# An antibody Fv on an ester cyclase: reading the interface swap by swap

The target is an ester cyclase from Actinomycetes, and the binder is an antibody Fv, a heavy-chain and a light-chain variable domain.

Target sequence: MAELSDEGSKLVRTYYEQFLTAPGDLRIADEILAPDVVFDNPISPDGIHGLPAYKEFALRWYGGFPDRVFTIDELLEQEDKVAASFTITGTHRGVFMGAAPTGERITVRGMNIFRIEEGRIKEVHAFFDPRQLLGPLGLGA

Starting binder, heavy-chain then light-chain: VH: QVQLQQSGDDLVKPGASVKLSCKASGYDFEESNMDWIKQRPGQGLEWIGRISLHMNEIYYNEIFKGKATLTVDISSSTAYIQLSSLSSEDSAVYFCARFDLELISPDYWGQGTSVTVSS VL: DIQMTQSPASLSASVGETVTITCRTSGDVFRMLAWYQQKQGKSPQLLVYNGYKLADGVPSRFSGSGSVTQYTLKISSLQPEDFGNYYCQHMGFDQITFGGGTKVEIK

Co-folded model of the target and the binder:
Amino acid sequence: MAELSDEGSKLVRTYYEQFLTAPGDLRIADEILAPDVVFDNPISPDGIHGLPAYKEFALRWYGGFPDRVFTIDELLEQEDKVAASFTITGTHRGVFMGAAPTGERITVRGMNIFRIEEGRIKEVHAFFDPRQLLGPLGLGA
Amino acid sequence: QVQLQQSGDDLVKPGASVKLSCKASGYDFEESNMDWIKQRPGQGLEWIGRISLHMNEIYYNEIFKGKATLTVDISSSTAYIQLSSLSSEDSAVYFCARFDLELISPDYWGQGTSVTVSS
Amino acid sequence: DIQMTQSPASLSASVGETVTITCRTSGDVFRMLAWYQQKQGKSPQLLVYNGYKLADGVPSRFSGSGSVTQYTLKISSLQPEDFGNYYCQHMGFDQITFGGGTKVEIK
Repeated sequence: MAELSDEGSKLVRTYYEQFLTAPGDLRIADEILAPDVVFDNPISPDGIHGLPAYKEFALRWYGGFPDRVFTIDELLEQEDKVAASFTITGTHRGVFMGAAPTGERITVRGMNIFRIEEGRIKEVHAFFDPRQLLGPLGLGA
Repeated sequence: QVQLQQSGDDLVKPGASVKLSCKASGYDFEESNMDWIKQRPGQGLEWIGRISLHMNEIYYNEIFKGKATLTVDISSSTAYIQLSSLSSEDSAVYFCARFDLELISPDYWGQGTSVTVSS
Repeated sequence: DIQMTQSPASLSASVGETVTITCRTSGDVFRMLAWYQQKQGKSPQLLVYNGYKLADGVPSRFSGSGSVTQYTLKISSLQPEDFGNYYCQHMGFDQITFGGGTKVEIK
């Protein structure tokens, strides 16, 4: 049973552990994301579309939170979907969304729903309270 | 091959504006980032800003906000910088450079355009 | 803001010598640092990215190292074509800063 769900779960573990968690590797995106991937999230009102934009999103995190850790708390897979709850931790050490480094520590809890298509992540739908990220940085008011 | 061809040098009066161009070829301009960098005579490099066509966003170094305006014309694969209210401090060489996401650095640079503000 | 201090501001060296240029940062940049060479009258060219990775086509006599707040560019067996200015750069997406530069003169 566990072996039957390994493709989507492996992609999502790679997404958090190798692509997003420090030090990160932008080349991982070429292996795990569809070229026309769509990322729907609370802090990007028009979404993020395509591999280049997704890499730029990741690079913002790389620069802003060089010690970042994206931890999978729970992971569930069914059919072409993976649901993952997560905890993000990191220290604001570089410019992030226009905020100069504050030295503040963030802890962001949330959830992503991934849709897998042809062995790659095609859609990512993020759900988190943006104040957990923006509040400590002095953004969003 | 990747090439960035910048417009010719300019001699301008104080208080005027100038618009410099950077024509890109040899790669997918619409899926790219373009940076602008200033270098005063005998001095170092100052990053002005970036247009990200992926994100449809423009990033400015704070000291250039109000001085520089970055734009693009996608149909001609050309990036522009407009410099306003010119003074002697604006006399410099202005480079465009493609920002490469894999290198996380500007990798191809234009030849530079020299702007001289006559006092 | 991350401030970048390069040293020395200038140096003179003979062909065949090994030189080292240092870039100190005001805070930890976690190897998000690049090095550029600018030859006289030319555009800057990338030498090193991610603190240590050599860009394509760059001779192996160039190497980058360092961590936390101190990074170095080493030029082994200096050649006549290596004279010019060298700059470190803090690598970020929505903020980039350059060091003040180091002038290398062949003597």

Binder residues are numbered sequentially along each chain, not by an antibody scheme. Every structure and every effect on binding described here is a model's reasonable estimate, not a laboratory measurement.

## The site on the target

The binder sits on a mostly helical surface of the target. Target Pro52, Ala53, Glu56, Leu59 and Arg60 form its middle, with Leu26, Arg27, Asp30 and Lys55 to one side and loop residues such as Pro66 and Val95 further out. Greasy patches therefore lie among charges of both signs.

In the starting model, heavy-chain Asn33, Ser52 and His54 all hydrogen-bonded to target Glu56, while heavy-chain Glu57 formed a salt bridge with Arg60. Heavy-chain Phe99 and Ile104 packed against Leu59. The light chain added Phe30 on Pro66, Met32 on Tyr62, and Phe93 on Glu56 and Leu59.

## Pro52 and Glu56, under the first two heavy-chain loops

The first step was the heavy-chain swap E31R, in CDR-H1. It is predicted to weaken binding, so the reference stayed as it was. Glu31 had only grazed target Pro52, and the model found no dependable position for Arg31. A longer side chain of opposite charge may simply not settle here, although so slight an original contact explains little of the loss.

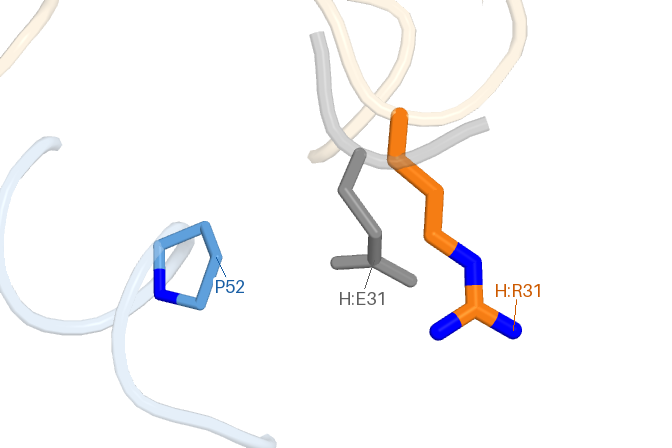
Close-up of heavy-chain E31R near target Pro52, with the old side chain in gray, the new one in orange and the target residue in blue. In every panel, a dashed line is a polar contact in that particular model; the text goes by what most predictions agree on, which may be fewer bonds.

The second step was H54I, in heavy-chain CDR-H2. This design is expected to be a stronger binder, and Ile54 entered the reference. His54 had packed against target Pro52, Ala53 and Glu56 and hydrogen-bonded to Glu56. Ile54 kept all three packing contacts and gave up the hydrogen bond. The likely reason is that a purely hydrophobic side chain suits the Pro52 and Ala53 surface better than a polar ring, and that Glu56 still had other polar partners.

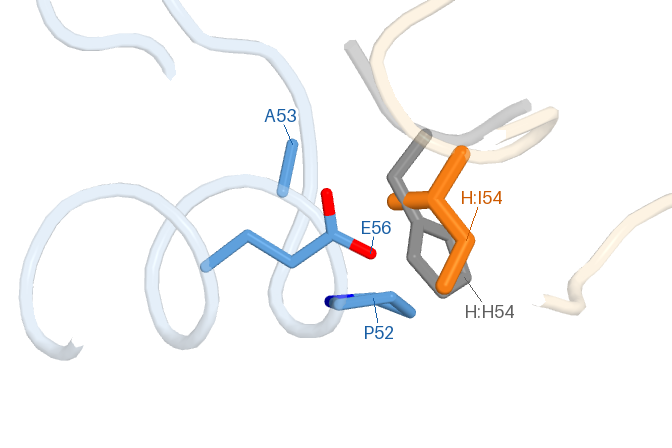
Close-up of heavy-chain H54I with target Pro52, Ala53 and Glu56.

## The Val95 loop and the Arg27–Lys55 corner

Next came D94S, in light-chain CDR-L3. Predicted binding is unchanged, and the reference kept Asp94. That side chain had packed on target Val95 and hydrogen-bonded to the backbone of Met97; the smaller Ser94 made only a slight contact with Val95. Heavy-chain Met55 also lost its contact with Arg60. These losses at the edge of the site apparently cost little.

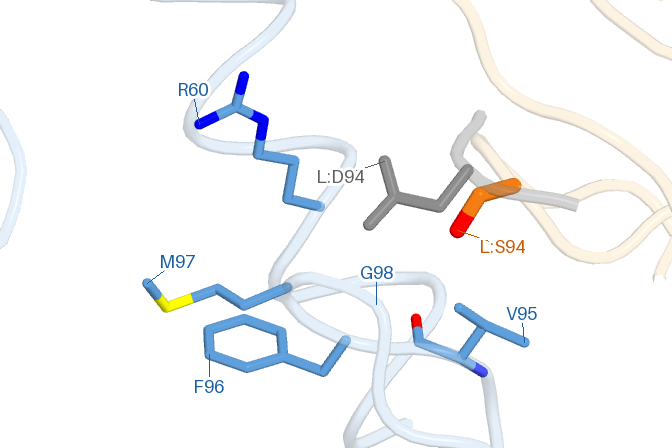
Close-up of light-chain D94S near target Val95 and Met97.

The fourth step was E102D, in heavy-chain CDR-H3. It is predicted to be beneficial, and Asp102 joined Ile54 in the reference. Glu102 had formed a salt bridge with target Lys55 while lying close to Asp30, a residue of the same charge. Asp102 kept both relationships and added packing on Arg27, as light-chain Met32 lost its contact with Tyr62. The shorter acid keeps its negative charge beside two basic residues, which probably outweighs the nearby Asp30.

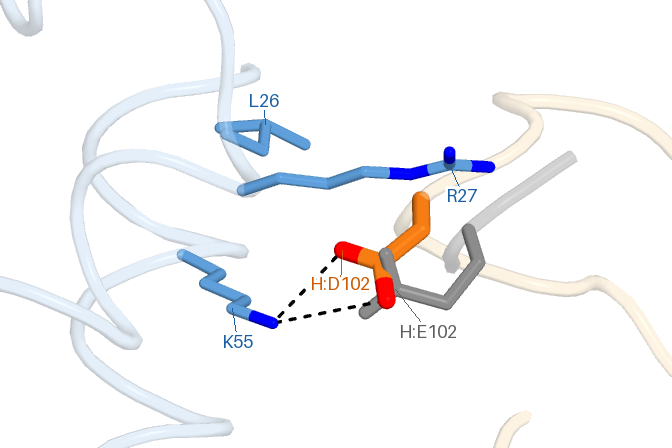
Close-up of heavy-chain E102D with target Leu26, Arg27 and Lys55.

## Arg60, Glu56 and the aromatic light-chain contact

The fifth step combined three swaps: heavy-chain E57W and D102G with light-chain F93L. Predicted binding is much weaker, and none was kept. In the reference, Glu57 paired with target Arg60, Asp102 with Lys55, and Phe93 packed on Glu56, Leu59 and Arg60. The model placed none of the three replacements with any certainty. Losing two acids that faced basic residues is a plausible cause, but this step cannot divide the blame.

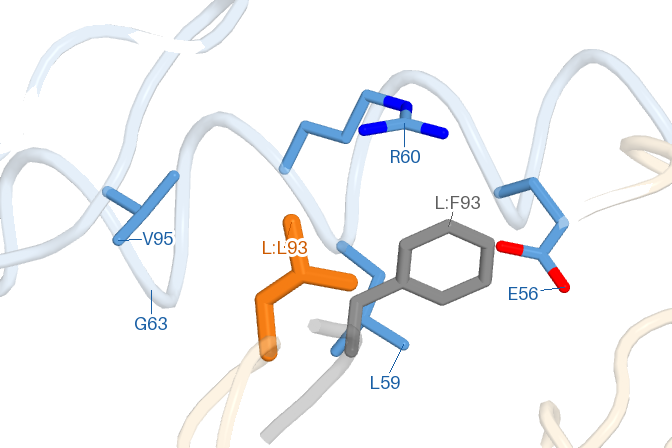
Close-up of light-chain F93L with target Glu56, Leu59 and Arg60.

S52R, in heavy-chain CDR-H2, followed. The swap is predicted to be deleterious, and Ser52 stayed. Its hydrogen bond to target Glu56 became a salt bridge from Arg52, which on its own might look like a gain. Yet neighboring Met55 lost its packing on Ala53, Phe57 and Arg60. The much larger side chain probably disturbed its surroundings more than the new charge pair repaid.

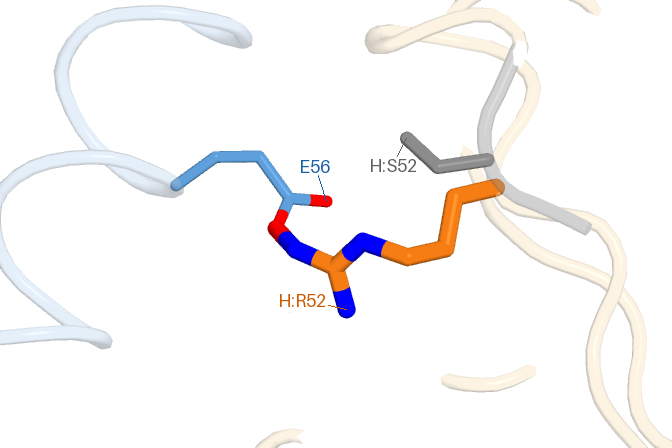
Close-up of heavy-chain S52R with target Glu56.

The seventh step was light-chain F93I. The result is predicted to be neutral, so Phe93 remained. Ile93 packed on the same target residues, Glu56, Leu59 and Arg60. Elsewhere, heavy-chain Met55 lost its contact with Arg60, Tyr59 lost its hydrogen bond to Arg60, and Glu57 came close to Glu56, which carries the same charge. A branched hydrophobic side chain can evidently fill this role without the aromatic ring, at least in the model.

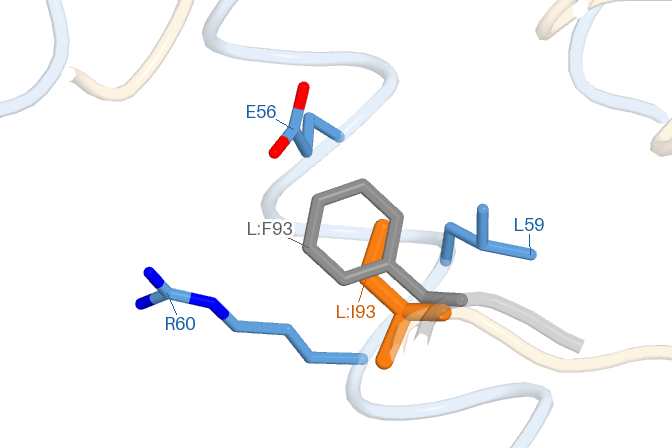
Close-up of light-chain F93I with target Glu56, Leu59 and Arg60.

## The wider edge, from Tyr59 to Phe30

Another triple followed: heavy-chain Y59H and L103P with light-chain F30L. The combination is expected to be a far weaker binder, and the reference did not change. His59 lost Tyr59's hydrogen bond to target Arg60, and Pro103 lost Leu103's faint contact with Arg27. Leu30 kept Phe30's packing on Pro66 and added Pro23, while heavy-chain Leu101 gained Pro52. The most striking change was at Asp102, which lost its contacts with both Arg27 and Lys55. Proline is rigid and may have reshaped CDR-H3 next door, but the three swaps were never separated.

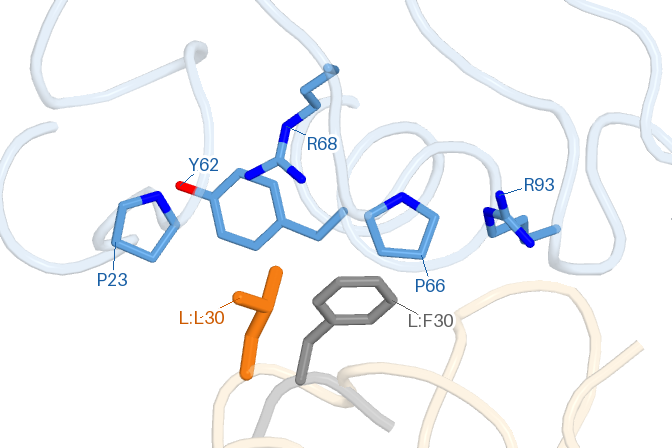
Close-up of light-chain F30L with target Pro23 and Pro66.

The ninth step changed heavy-chain position 59 alone, with Y59L. Predicted binding is about the same, and Tyr59 was retained. Leu59 made no lasting contact with the target, so the hydrogen bond to Arg60 was lost here too. Met55 also lost Phe57, while light-chain Phe30 gained Asp67. The Tyr59 hydrogen bond therefore seems to contribute little to predicted binding.

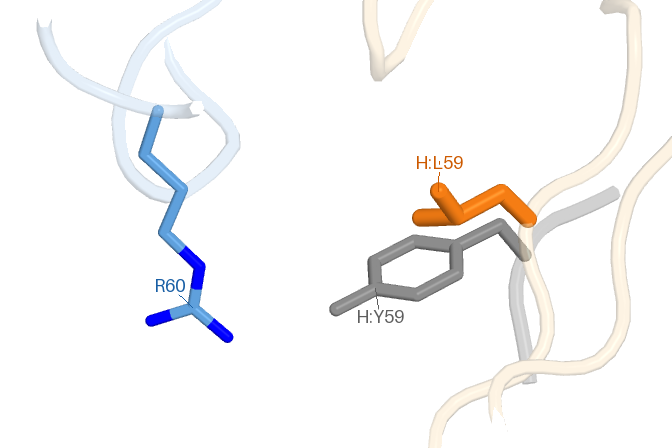
Close-up of heavy-chain Y59L near target Arg60.

## The CDR-H2 tip and its salt bridge

The tenth step joined heavy-chain E31D and M55F with light-chain M91I. Together they are predicted to strengthen binding, and all three entered the reference. Asp31 packed on target Pro52, as Glu31 had done in the previous reference. Phe55 kept Met55's contacts with Ala53, Glu56 and Arg60, gained Ile48 and lost Phe57. Position 91 had no steady target contact before or after, and light-chain Phe30 gained Asp67. A large aromatic side chain at position 55 is a reasonable explanation, but the credit belongs to the trio until the swaps are tested singly.

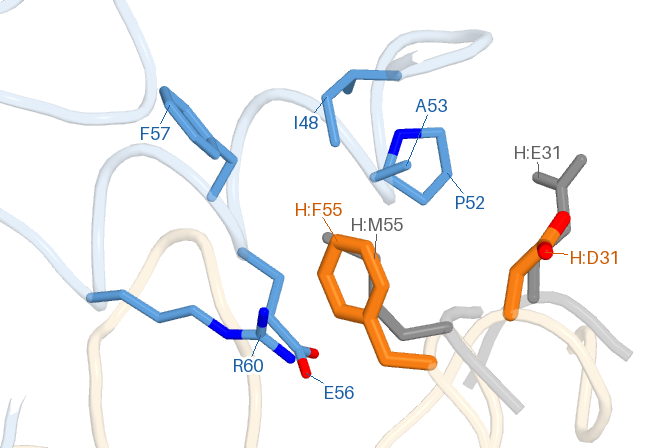
Close-up of heavy-chain M55F and E31D with target Ile48, Pro52, Ala53, Glu56 and Arg60.

Heavy-chain E57W then returned, this time alone. Predicted binding is greatly reduced, and Glu57 was kept. Its salt bridge with target Arg60 disappeared, and Trp57 found no steady contact in exchange. An uncharged side chain, however large, cannot replace that charge pair. The result also suggests that E57W accounted for part of the damage in the earlier triple.

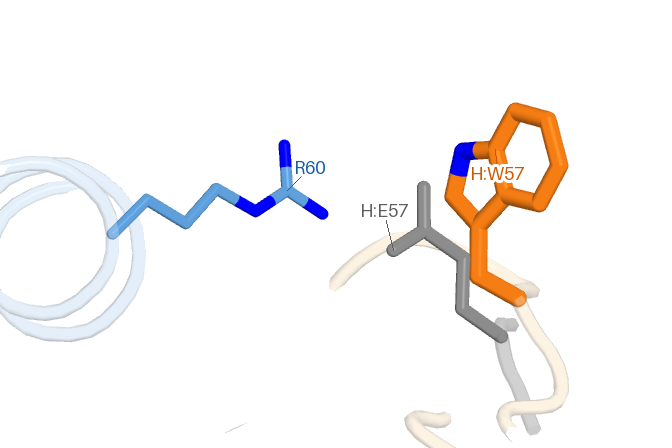
Close-up of heavy-chain E57W near target Arg60.

## Charge and packing across both chains

The twelfth step combined heavy-chain I54R and F99L with light-chain F30L. The design is predicted to bind far more weakly, and the reference was unchanged. Arg54 still packed on target Pro52 and Ala53 and formed a salt bridge with Glu56. Leu99, however, lost Phe99's contact with Leu59. Leu30 gave up Pro66 and Asp67 for packing on Pro23 and a hydrogen bond from its own backbone to Arg27, and Phe55 lost Ala53. The lost hydrophobic contacts probably outweighed the new salt bridge, though no single swap can be held responsible.

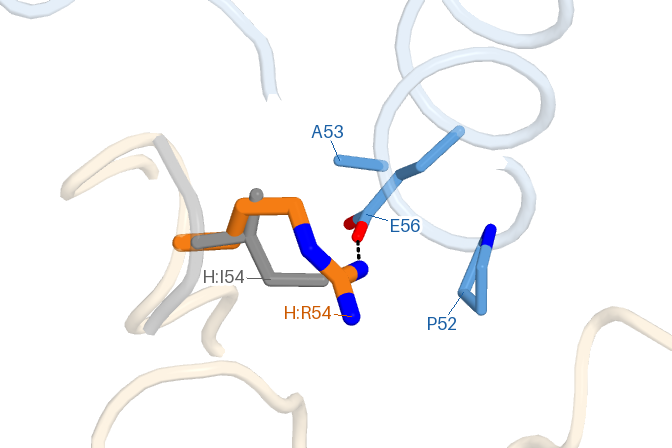
Close-up of heavy-chain I54R with target Pro52, Ala53 and Glu56, the old binder laid onto the new pose.

## The light-chain rim at Gly63 and Val95

Light-chain G92V came next. It is predicted to be neutral, and Gly92 stayed. Gly92 had only brushed target Gly63, whereas Val92 packed against it; meanwhile Phe30 lost Asp67. The small gain and small loss may roughly cancel.

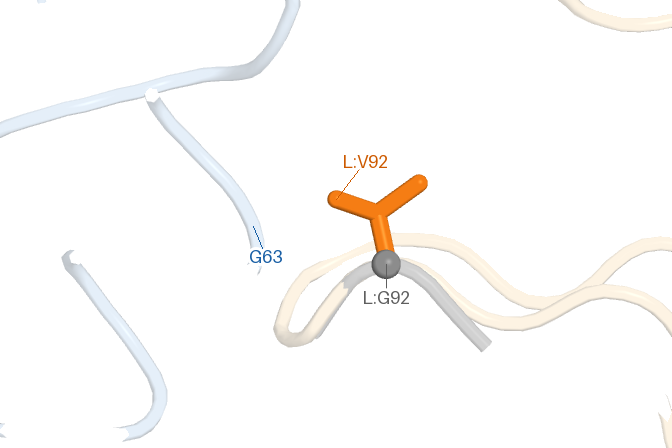
Close-up of light-chain G92V near target Gly63.

The fourteenth step was light-chain Q95E. Predicted binding did not move, and Gln95 stayed. Gln95 had no steady contact in the reference, while Glu95 packed on target Val95 and heavy-chain Leu101 gained Pro52. The contacts do not show why these additions brought no benefit.

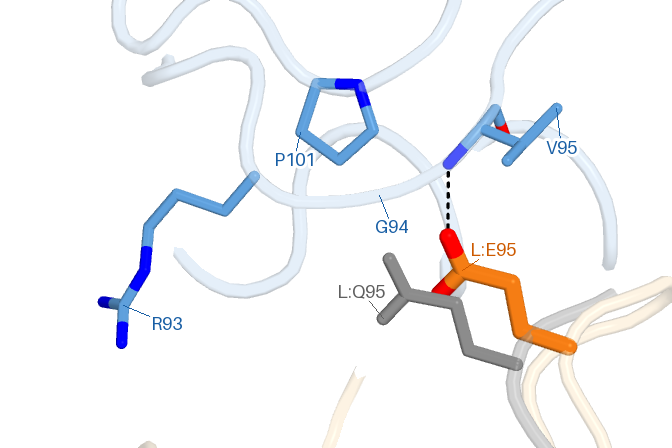
Close-up of light-chain Q95E near target Val95.

## The final design

The last reference is the best design of the run. It carries heavy-chain E31D, H54I, M55F and E102D with light-chain M91I, and is predicted to bind far more strongly than the start.

Final binder, heavy-chain then light-chain: VH: QVQLQQSGDDLVKPGASVKLSCKASGYDFEDSNMDWIKQRPGQGLEWIGRISLIFNEIYYNEIFKGKATLTVDISSSTAYIQLSSLSSEDSAVYFCARFDLDLISPDYWGQGTSVTVSS VL: DIQMTQSPASLSASVGETVTITCRTSGDVFRMLAWYQQKQGKSPQLLVYNGYKLADGVPSRFSGSGSVTQYTLKISSLQPEDFGNYYCQHIGFDQITFGGGTKVEIK

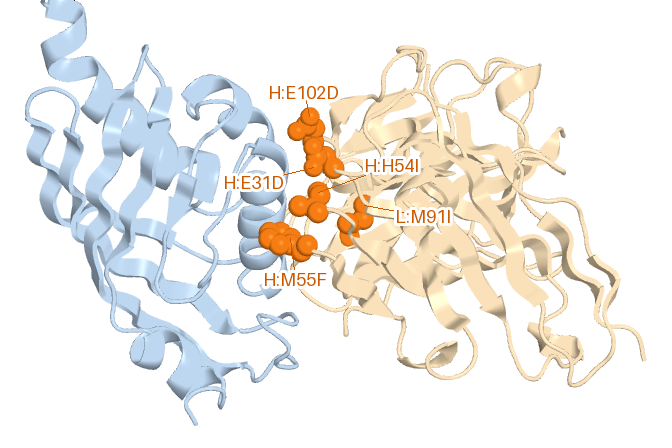
The whole final complex, with the target in pale blue, the binder in pale orange and the side chains that differ from the start as orange spheres.

## What this target wants from a binder

The predictions favor a heavy-chain-centered interface that matches charge and grease to their places. The clearest requirement is an acid at heavy-chain position 57 to pair with target Arg60; tryptophan there was very costly even alone. At heavy-chain 102, an acid facing Arg27 and Lys55 is favored, with aspartate ahead of glutamate.

Over Pro52 and Ala53, heavy-chain 54 favors isoleucine over histidine. Phenylalanine at 55 looks promising but was tested only within a trio. Position 52 is better small and polar: arginine weakened predicted binding despite its salt bridge with Glu56. Arginine is also best avoided at position 31, where aspartate is acceptable but its own benefit is unproven.

Light-chain 93 needs a hydrophobic side chain, and isoleucine served as well as phenylalanine. Heavy-chain 59 and light-chain 92, 94 and 95 tolerated the single swaps tried, so they offer room to adjust other properties. Leucine at heavy-chain 99 or light-chain 30, and proline at heavy-chain 103, appeared only in failing combinations; they call for caution and single-swap tests, not firm rules.